Target, an HTH tetR-type domain-containing protein (residues unprefixed): MDQRLARGARTRRRIARHGVDVASLEGLEGLSIGRLATDLRLSKSGVQTLFKTKENLQLAVAEAAREAFTEAVIRPAGTAPPGPPGRVPPGCAR

Starting antibody Fv (heavy chain H:, light chain L:, each numbered sequentially): VH: EVQLVESGGGLVQPGGSLRLSCAASGYTINYYSTHWVRQAPGKGLEWVARVYKEIDDTSYNQKFKGRFTLSVDNSKNTAYLQMNSLRAEDTAVYYCARGLLQWWGQGTLVTVSS VL: DIQMTQSPSSLSASVGDRVTITCRSSQSLLHSDGKNYLHWYQQKPGKAPKLLIYTASKLQSGVPSRFSGSGSGTDFTLTISSLQPEDFATYFCSQYLELPFTFGQGTKVEIK

Modelled complex:
């Protein structure tokens, strides 16, 4: 496996995870390649290369947010049981 | 839903140590940044430190000169602030907060006095 | 570090009054992405700060529309268009452009 591809994948995940932090306040619409690059001390062009478009960044962050929501599913308001309760988004059912 | 609950505050003598806890519920602490912010009596807010465990990123306010150490225990969904060599001027309410400081705990009071 | 300065330090007002609080930063809070990274908070005695406004002008979910934020660069304003009894509190601005995040000293809004 190419070490450059593996490093790129780790960096892409790092950016997407930080994007969840930002989107939790500003929404997916509020994501900014420039702000994420500044926050993580990465070049703007490097982040642009990894995602290519703002839409691809938004999709990656949405998937990471869905993962974070799944990790917290046992604690939703209204005390949903483990598994696919009515409060779990369809795509994140356990 | 999202809650942060600080604990571990109390009265401590100058030069002493204290460990504060920030227990998170309704989310997995590893996937968001956690900050500590303090407020001395009659004063404004002062940022202390941030940890973002998932991306291995930790930052401290230089004012505290390495006296404070921030850590995360994912198995307990809890962040910790270890405070050493405490001084009277460290007396404050200590808050933990998530993300870009949009979610705050209730705070825990630390009093440093003889 | 970016210094944040508020004015006034306190004010007295009646229910229904229009209240204006200003905040100045020692450096521009305008990022190259076109956004101003400034928060406004409300804090009541014994309580944690509550976020009202993010990116200088955006209302946080659940915050009444009588609150508004404006300004760009180094000069920012929080406006309460018609003060309500629950709005008597201390208000402060904060920059979140860069670490360390820094805060204004606060403006106490008291009942006349």
């Amino acid at each position: 496996m190419d070490q450059r591809l593996a490093r790129g994948a780790r960096t892409r995940r790092r950016i997407a995870r930080h994007g969840v932090d930002v989107a939790s306040l500003e929404g997916l619409e509020g994501l900014s390649i420039g702000r994420l690059a500044t926050d993580l001390r990465l070049s703007k062009s490097g982040v642009q290369t990894l995602f290519k478009t703002k839409e691809n960044l938004q999709l990656a962050v949405a998937e990471a947010a869905r993962e974070a929501f799944t990790e917290a599913v046992i604690r939703p308001a209204g005390t949903a049981p483990p598994g696919p309760p009515g409060r779990v988004p369809p795509g994140c059912a356990r | 839903e999202v809650q942060l609950v600080e604990s571990g505050g109390g009265l401590v003598q100058p030069g002493g140590s204290l460990r504060l806890s920030c227990a998170a519920s309704g989310y997995t602490i590893n996937y968001y940044s956690t900050h500590w912010v303090r407020q001395a009596p009659g004063k404004g807010l002062e940022w202390v430190a941030r940890v973002y465990k998932e991306i291995d990123d930790t930052s401290y306010n230089q004012k505290f000169k390495g006296r404070f150490t921030l850590s995360v225990d994912n198995s307990k969904n809890t962040a910790y602030l270890q405070m050493n060599s405490l001084r009277a001027e460290d007396t404050a309410v200590y808050y933990c907060a998530r993300g870009l400081l949009q979610w705050w705990g209730q705070g825990t009071l630390v009093t440093v006095s003889s | 570090d970016i210094q944040m300065t508020q004015s006034p330090s306190s004010l007295s007002a009646s229910v229904g009054d229009r209240v204006t609080i200003t905040c100045r930063s020692s450096q521009s809070l305008l990022h190259s992405d076109g956004k101003n990274y400034l928060h406004w908070y409300q804090q009541k005695p014994g309580k944690a700060p509550k976020l009202l406004i993010y990116t200088a002008s955006k209302l946080q979910s659940g915050v009444p529309s009588r609150f508004s934020g404006s300004g760009s660069g180094t000069d920012f304003t929080l406006t309460i268009s018609s003060l309500q009894p629950e709005d008597f509190a201390t208000y402060f601005c904060s920059q979140y452009l860069e670490l360390p995040f820094t805060f204004g000293q606060g403006t106490k809004v008291e009942i006349k």

All structures and effects on binding were computational predictions, not measurements.

## Variant 1

H:tyrosine 52, which lay against the target's Arg17, His18 and Asp21 and hydrogen-bonded to the Arg17 backbone, was changed to phenylalanine. The edit was predicted to make the binder less sticky, and the starting design remained the parent. The binder shifted, H:Phe52 met Leu40 instead, and H:Ser33 lost a hydrogen bond to Asp21. The hydroxyl may have helped hold this parent in position.

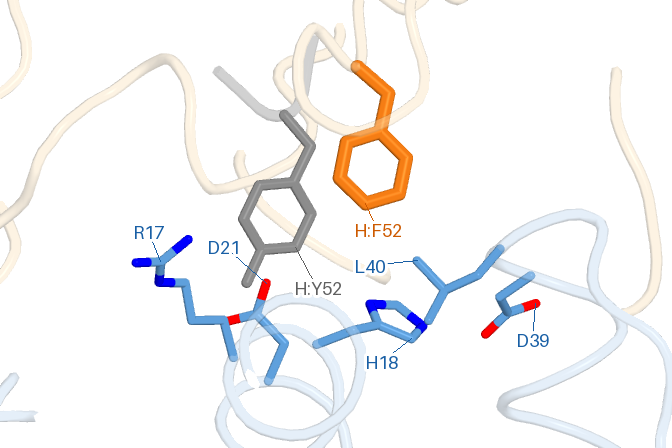
H:tyrosine 52 to phenylalanine, with the old side chain gray, the new one orange, and target residues including Arg17, Asp21 and Leu40 blue. Here and below, any dashes link polar atoms that lie close in one sampled model; the text follows the consensus of the predictions, so the two can differ.

## Variant 2

H:tyrosine 32 to serine was combined with H:glycine 99 to serine. The tyrosine had rested on Val20, and the glycine had grazed Asp21. Predicted affinity increased, and this variant became the parent. Both serines hydrogen-bonded to Asp21, while H:Trp103 reached Ser24 and L:Leu51 reached Leu25. Small hydroxyl donors probably suited the Asp21 carboxylate, although neither edit was tested alone.

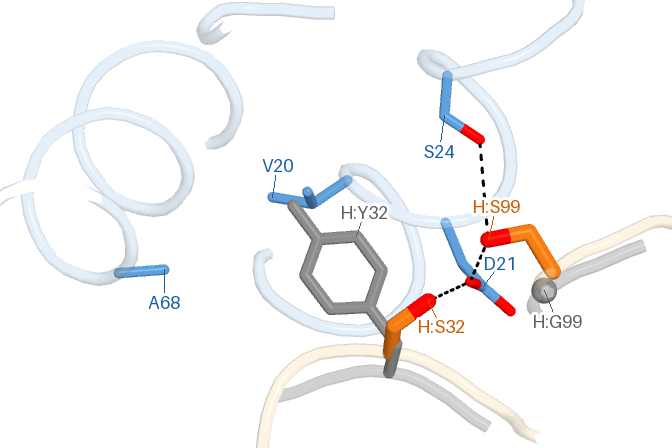
H:tyrosine 32 to serine and H:glycine 99 to serine, with Val20, Asp21 and Ser24.

## Variant 3

H:tyrosine 52 to phenylalanine was paired with L:histidine 31 to phenylalanine. The tyrosine had contacted Arg17 and Asp21, and the histidine had lain against Gly34, Arg35 and Thr38, hydrogen-bonding to the last. Affinity was estimated to be higher than the parent's, and both edits were carried forward.

Both new rings kept the packing without the hydrogen bonds. H:Asp57 gained a salt bridge to Arg41 and the H:Ile55 backbone bonded to Arg14, while H:Ser32 lost its bond to Asp21. Unlike in variant 1, H:Phe52 stayed in place, perhaps supported by the added serines or by L:Phe31.

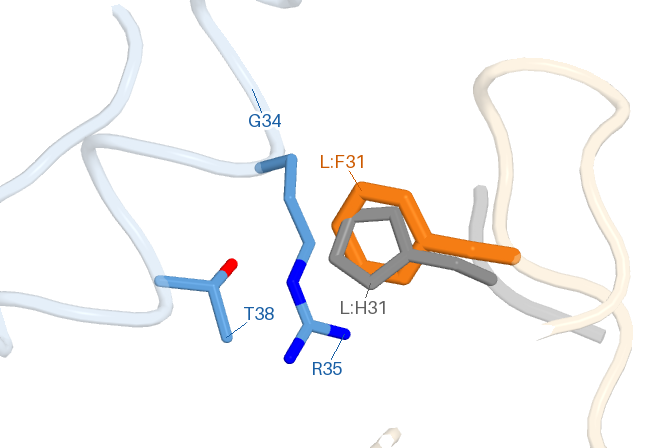
L:histidine 31 to phenylalanine, with Gly34, Arg35 and Thr38.

## Variant 4

The edits were H:glutamate 54 to aspartate and H:isoleucine 55 to glutamate. The original glutamate had formed salt bridges with Arg13 and Arg17, and the isoleucine had lain along Arg14 and Arg17. The pair rendered the modelled binder far less sticky and was discarded. No reliable binding arrangement emerged. Adding charge may have been a poor substitute for nonpolar contact with the arginine stems, but the two edits could not be separated.

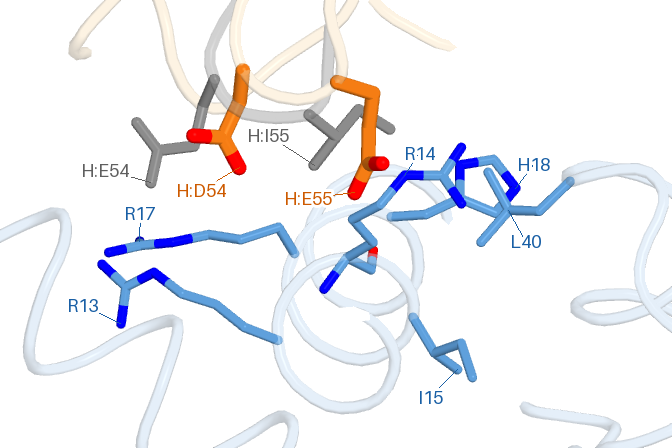
H:glutamate 54 to aspartate and H:isoleucine 55 to glutamate, overlaid on the parent's pose with Arg13, Arg14 and Arg17.

## Variant 5

H:threonine 28 to phenylalanine accompanied L:phenylalanine 31 to leucine. The threonine had only brushed Glu71, Ala72 and Arg75, whereas L:Phe31 had covered Gly34, Arg35 and Thr38. Computed affinity decreased sharply, so the parent was retained. The binder moved, H:Phe28 found no lasting partner, and L:Leu31 touched only Arg35. Losing the broad aromatic face may have mattered, as may the added bulk at H:28.

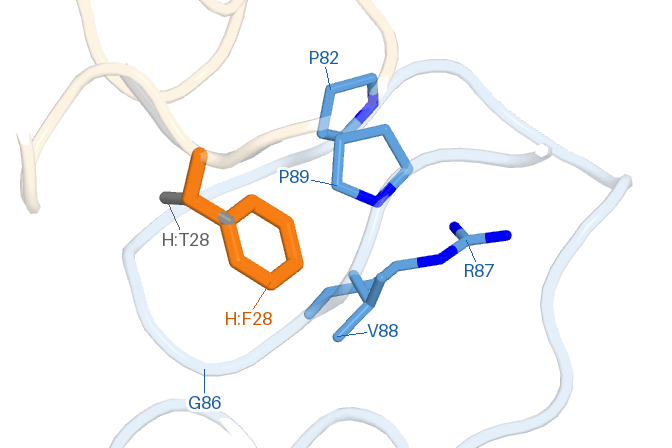
H:threonine 28 to phenylalanine, with the parent overlaid on the new pose and Pro82, Arg87 and Val88 drawn.

## Variant 6

H:isoleucine 55, which contacted Arg14 and Arg17 and bonded to Arg14 through its backbone, was changed to valine. Estimated affinity was close to that of the parent, which was kept. Valine preserved all these interactions, suggesting that a smaller branched hydrophobic side chain was sufficient.

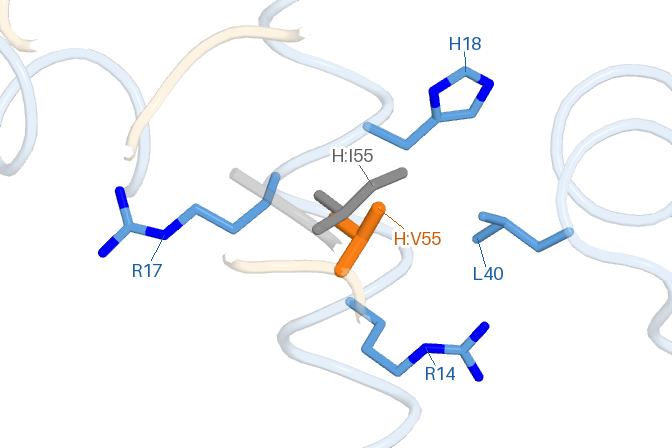
H:isoleucine 55 to valine, with Arg14, Arg17, His18 and Leu40.

## Variant 7

L:aspartate 33, a hydrogen-bond partner of Ser32, was changed to glutamate. The edit was predicted to leave the binder much less sticky and was not adopted. L:Glu33 still touched Ser32 and formed a salt bridge with Lys54, but the hydrogen bond disappeared, the binder shifted, and the L:Leu97 backbone released Arg35. Because the charge was unchanged, the extra length probably spoiled the fit.

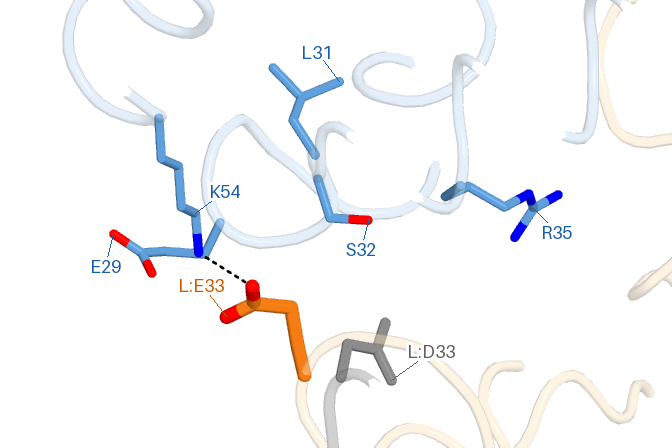
L:aspartate 33 to glutamate, with Ser32, Arg35 and Lys54.

## Variant 8

H:leucine 100 to isoleucine was combined with L:phenylalanine 31 to arginine. The leucine had touched Val22, Leu25 and Glu26, and the phenylalanine Gly34, Arg35 and Thr38. Predicted affinity decreased, and neither edit was kept.

H:Ile100 retained only Leu25. L:Arg31 touched Thr38 and paired with Asp39 but sat near the positive Arg35, and L:Asp33 lost Ser32. Charge repulsion, reduced packing or both may have outweighed the new salt bridge.

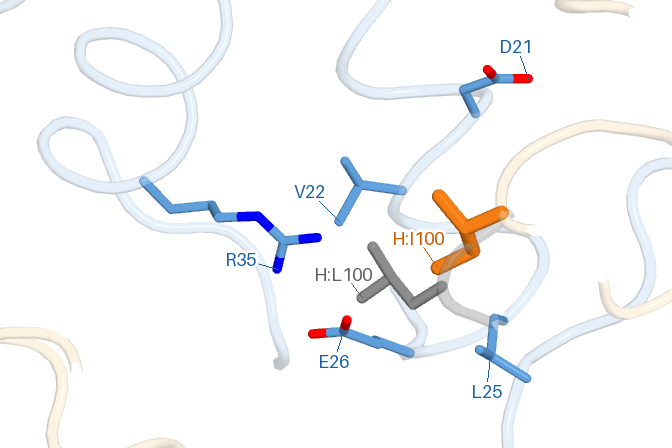
H:leucine 100 to isoleucine, with Val22, Leu25 and Glu26.

## Variant 9

The edits were L:tyrosine 37 to tryptophan and L:tyrosine 96 to lysine. L:Tyr37 had rested against Arg35, while L:Tyr96 had hydrogen-bonded to Glu26 and, through its backbone, to Arg35. Affinity was estimated to be far below the parent's, and the pair was dropped. The binder could not be placed with confidence. A larger ring or an added positive charge might each have been unfavorable beside Arg35.

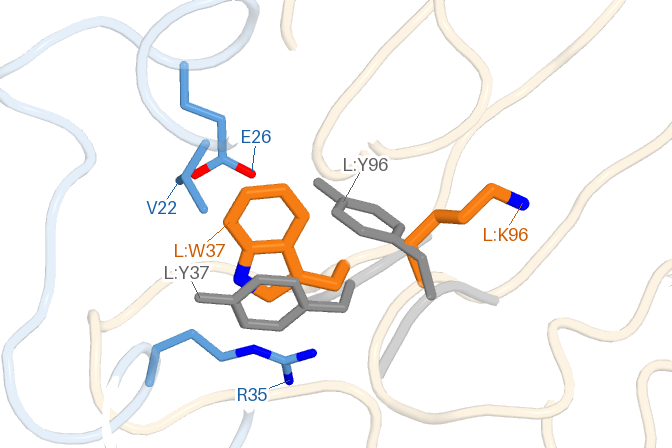
L:tyrosine 37 to tryptophan and L:tyrosine 96 to lysine, overlaid on the parent's pose with Val22, Glu26 and Arg35.

## Variant 10

H:glutamate 54, salt-bridged to Arg13 and Arg17, was changed to alanine. The edit rendered the binder stickier in the prediction, and this variant became the parent. H:Ala54 scarcely reached Arg17, but H:Phe52 gained contact with His18 and L:Lys35 with Gly30, while H:Leu100 lost Val22.

These contacts did not clearly explain the gain. Salt bridges can return little once the cost of stripping water from their charges is paid, and alanine may have let the loop settle better.

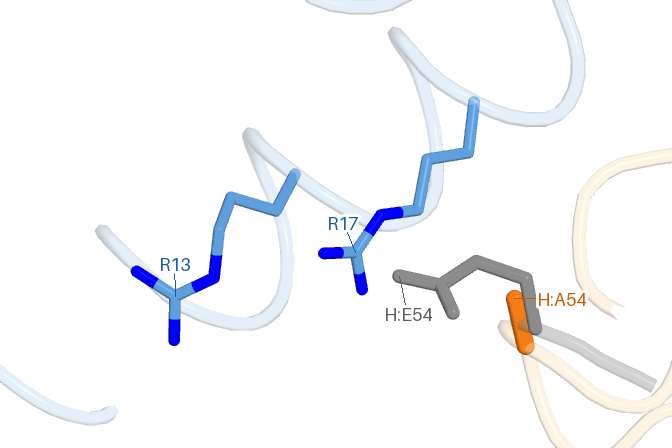
H:glutamate 54 to alanine, with Arg13 and Arg17.

## Variant 11

H:asparagine 30, which had no persistent contact with the target, was changed to serine. Predicted affinity was maintained, and the parent stayed unchanged. Serine also found no partner, consistent with a position outside the interface.

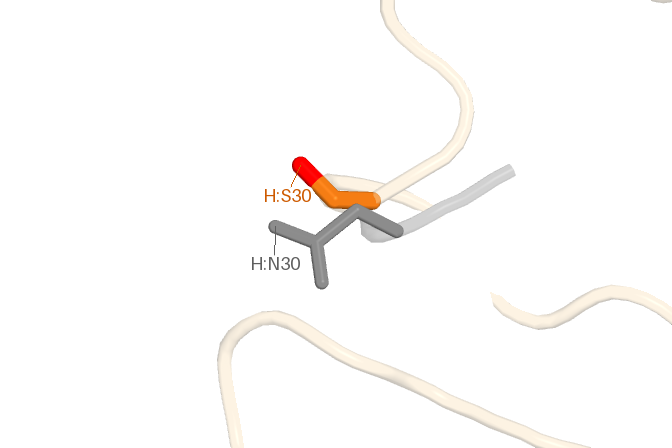
H:asparagine 30 to serine, with no target residue near enough to draw.

## Variant 12

L:phenylalanine 31 to alanine was paired with L:threonine 55 to proline. The ring had spanned Gly34, Arg35 and Thr38, and the threonine had lightly touched Glu26. Estimated affinity was much lower than the parent's, and both edits were rejected. No dependable complex was obtained. Alanine presumably gave up the ring's packing, although proline could also have distorted its own loop.

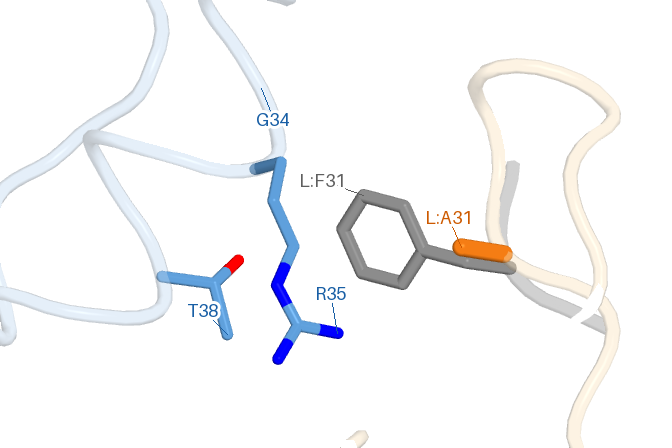
L:phenylalanine 31 to alanine, overlaid on the parent's pose with Gly34, Arg35 and Thr38.

## Variant 13

H:isoleucine 55 to threonine accompanied L:aspartate 33 to asparagine. The isoleucine had contacted Arg14 and Arg17, and the aspartate had bonded to Ser32. Together the edits were predicted to make the binder far less sticky, and the parent was kept.

The binder shifted, neither new residue held a stable contact, and the salt bridge from H:Asp57 to Arg41 broke. Since similarly shaped valine had been tolerated, threonine's polarity was one possible cause, and the lost charge at L:33 was another.

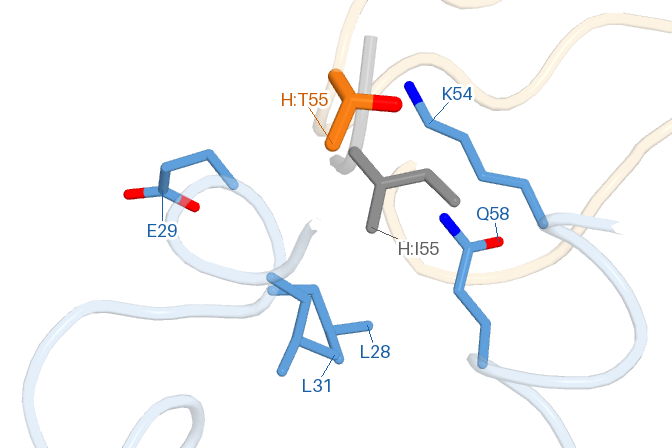
H:isoleucine 55 to threonine, with the parent overlaid on the new pose and Leu28, Glu29 and Lys54 drawn.

## Variant 14

H:leucine 100, which sat against Leu25, was changed to asparagine. Computed affinity fell steeply, and the edit was discarded. No convincing placement of the binder remained. The two side chains are similar in size, so the likely cause was a polar amide facing a hydrophobic patch.

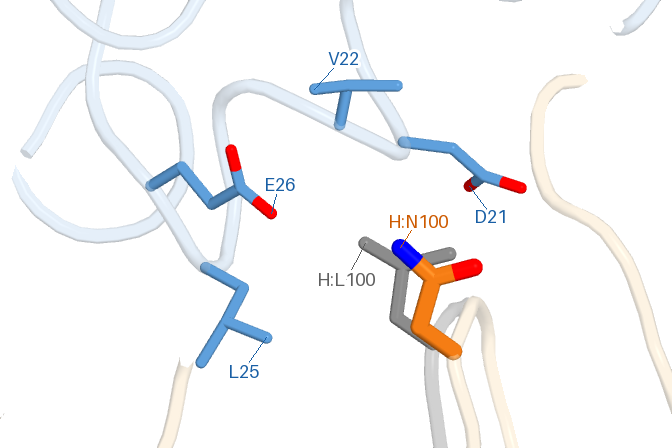
H:leucine 100 to asparagine, overlaid on the parent's pose with Val22, Leu25 and Glu26.

## Variant 15

L:leucine 97, whose backbone hydrogen-bonded to Arg35, was changed to glutamate. Affinity was estimated to be similar to the parent's, and the edit was not carried forward. L:Glu97 kept the backbone bond and added a salt bridge to Arg35, but L:Tyr96 lost its bonds to Glu26 and Arg35. The gain and losses may have cancelled.

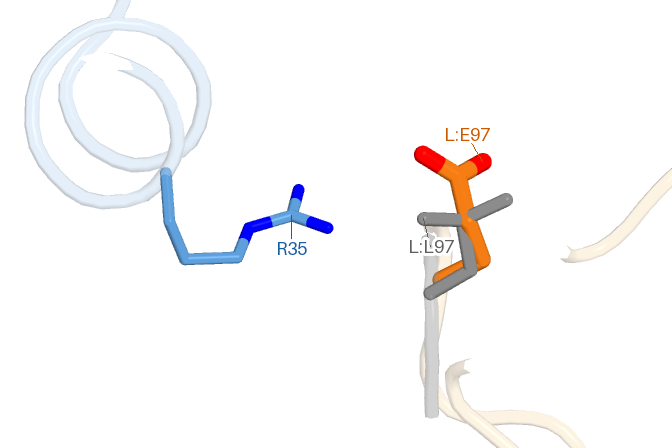
L:leucine 97 to glutamate, with Arg35.

## Final design

Variant 10 was the best overall, with far stronger predicted binding than the start and a confidently modelled interface. It carried H:tyrosine 32 to serine, H:tyrosine 52 to phenylalanine, H:glutamate 54 to alanine, H:glycine 99 to serine and L:histidine 31 to phenylalanine.

Final sequence: VH: EVQLVESGGGLVQPGGSLRLSCAASGYTINYSSTHWVRQAPGKGLEWVARVFKAIDDTSYNQKFKGRFTLSVDNSKNTAYLQMNSLRAEDTAVYYCARSLLQWWGQGTLVTVSS VL: DIQMTQSPSSLSASVGDRVTITCRSSQSLLFSDGKNYLHWYQQKPGKAPKLLIYTASKLQSGVPSRFSGSGSGTDFTLTISSLQPEDFATYFCSQYLELPFTFGQGTKVEIK

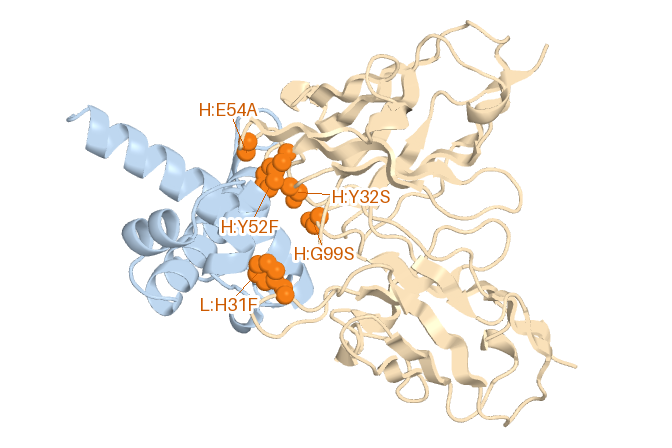
The final complex, with the target pale blue, the binder pale orange, and side chains differing from the start as orange spheres.

## What the predictions favored

On the heavy chain, the predictions favored small hydrogen-bond donors around Asp21, supplied by H:Ser33 and H:Ser99, and leucine at H:100 against Leu25. Near Arg14 and Arg17, they favored an aromatic ring at H:52, alanine at H:54 and isoleucine or valine at H:55, despite the target's positive charge there.

On the light chain, they favored the short aspartate at L:33 for Ser32 and phenylalanine at L:31 across Gly34, Arg35 and Thr38, although L:31 was only ever edited alongside another position. L:Lys35, L:Tyr37 and L:Tyr96 completed the contacts around Glu26 and Arg35.

The predictions argued against a polar residue at H:100 or a longer acid at L:33. Less certainly, they disfavored polarity at H:55, loss of the L:31 ring, and added bulk or positive charge beside Arg35. They generally favored preserving packing and hydrogen bonds over trading them for a new salt bridge.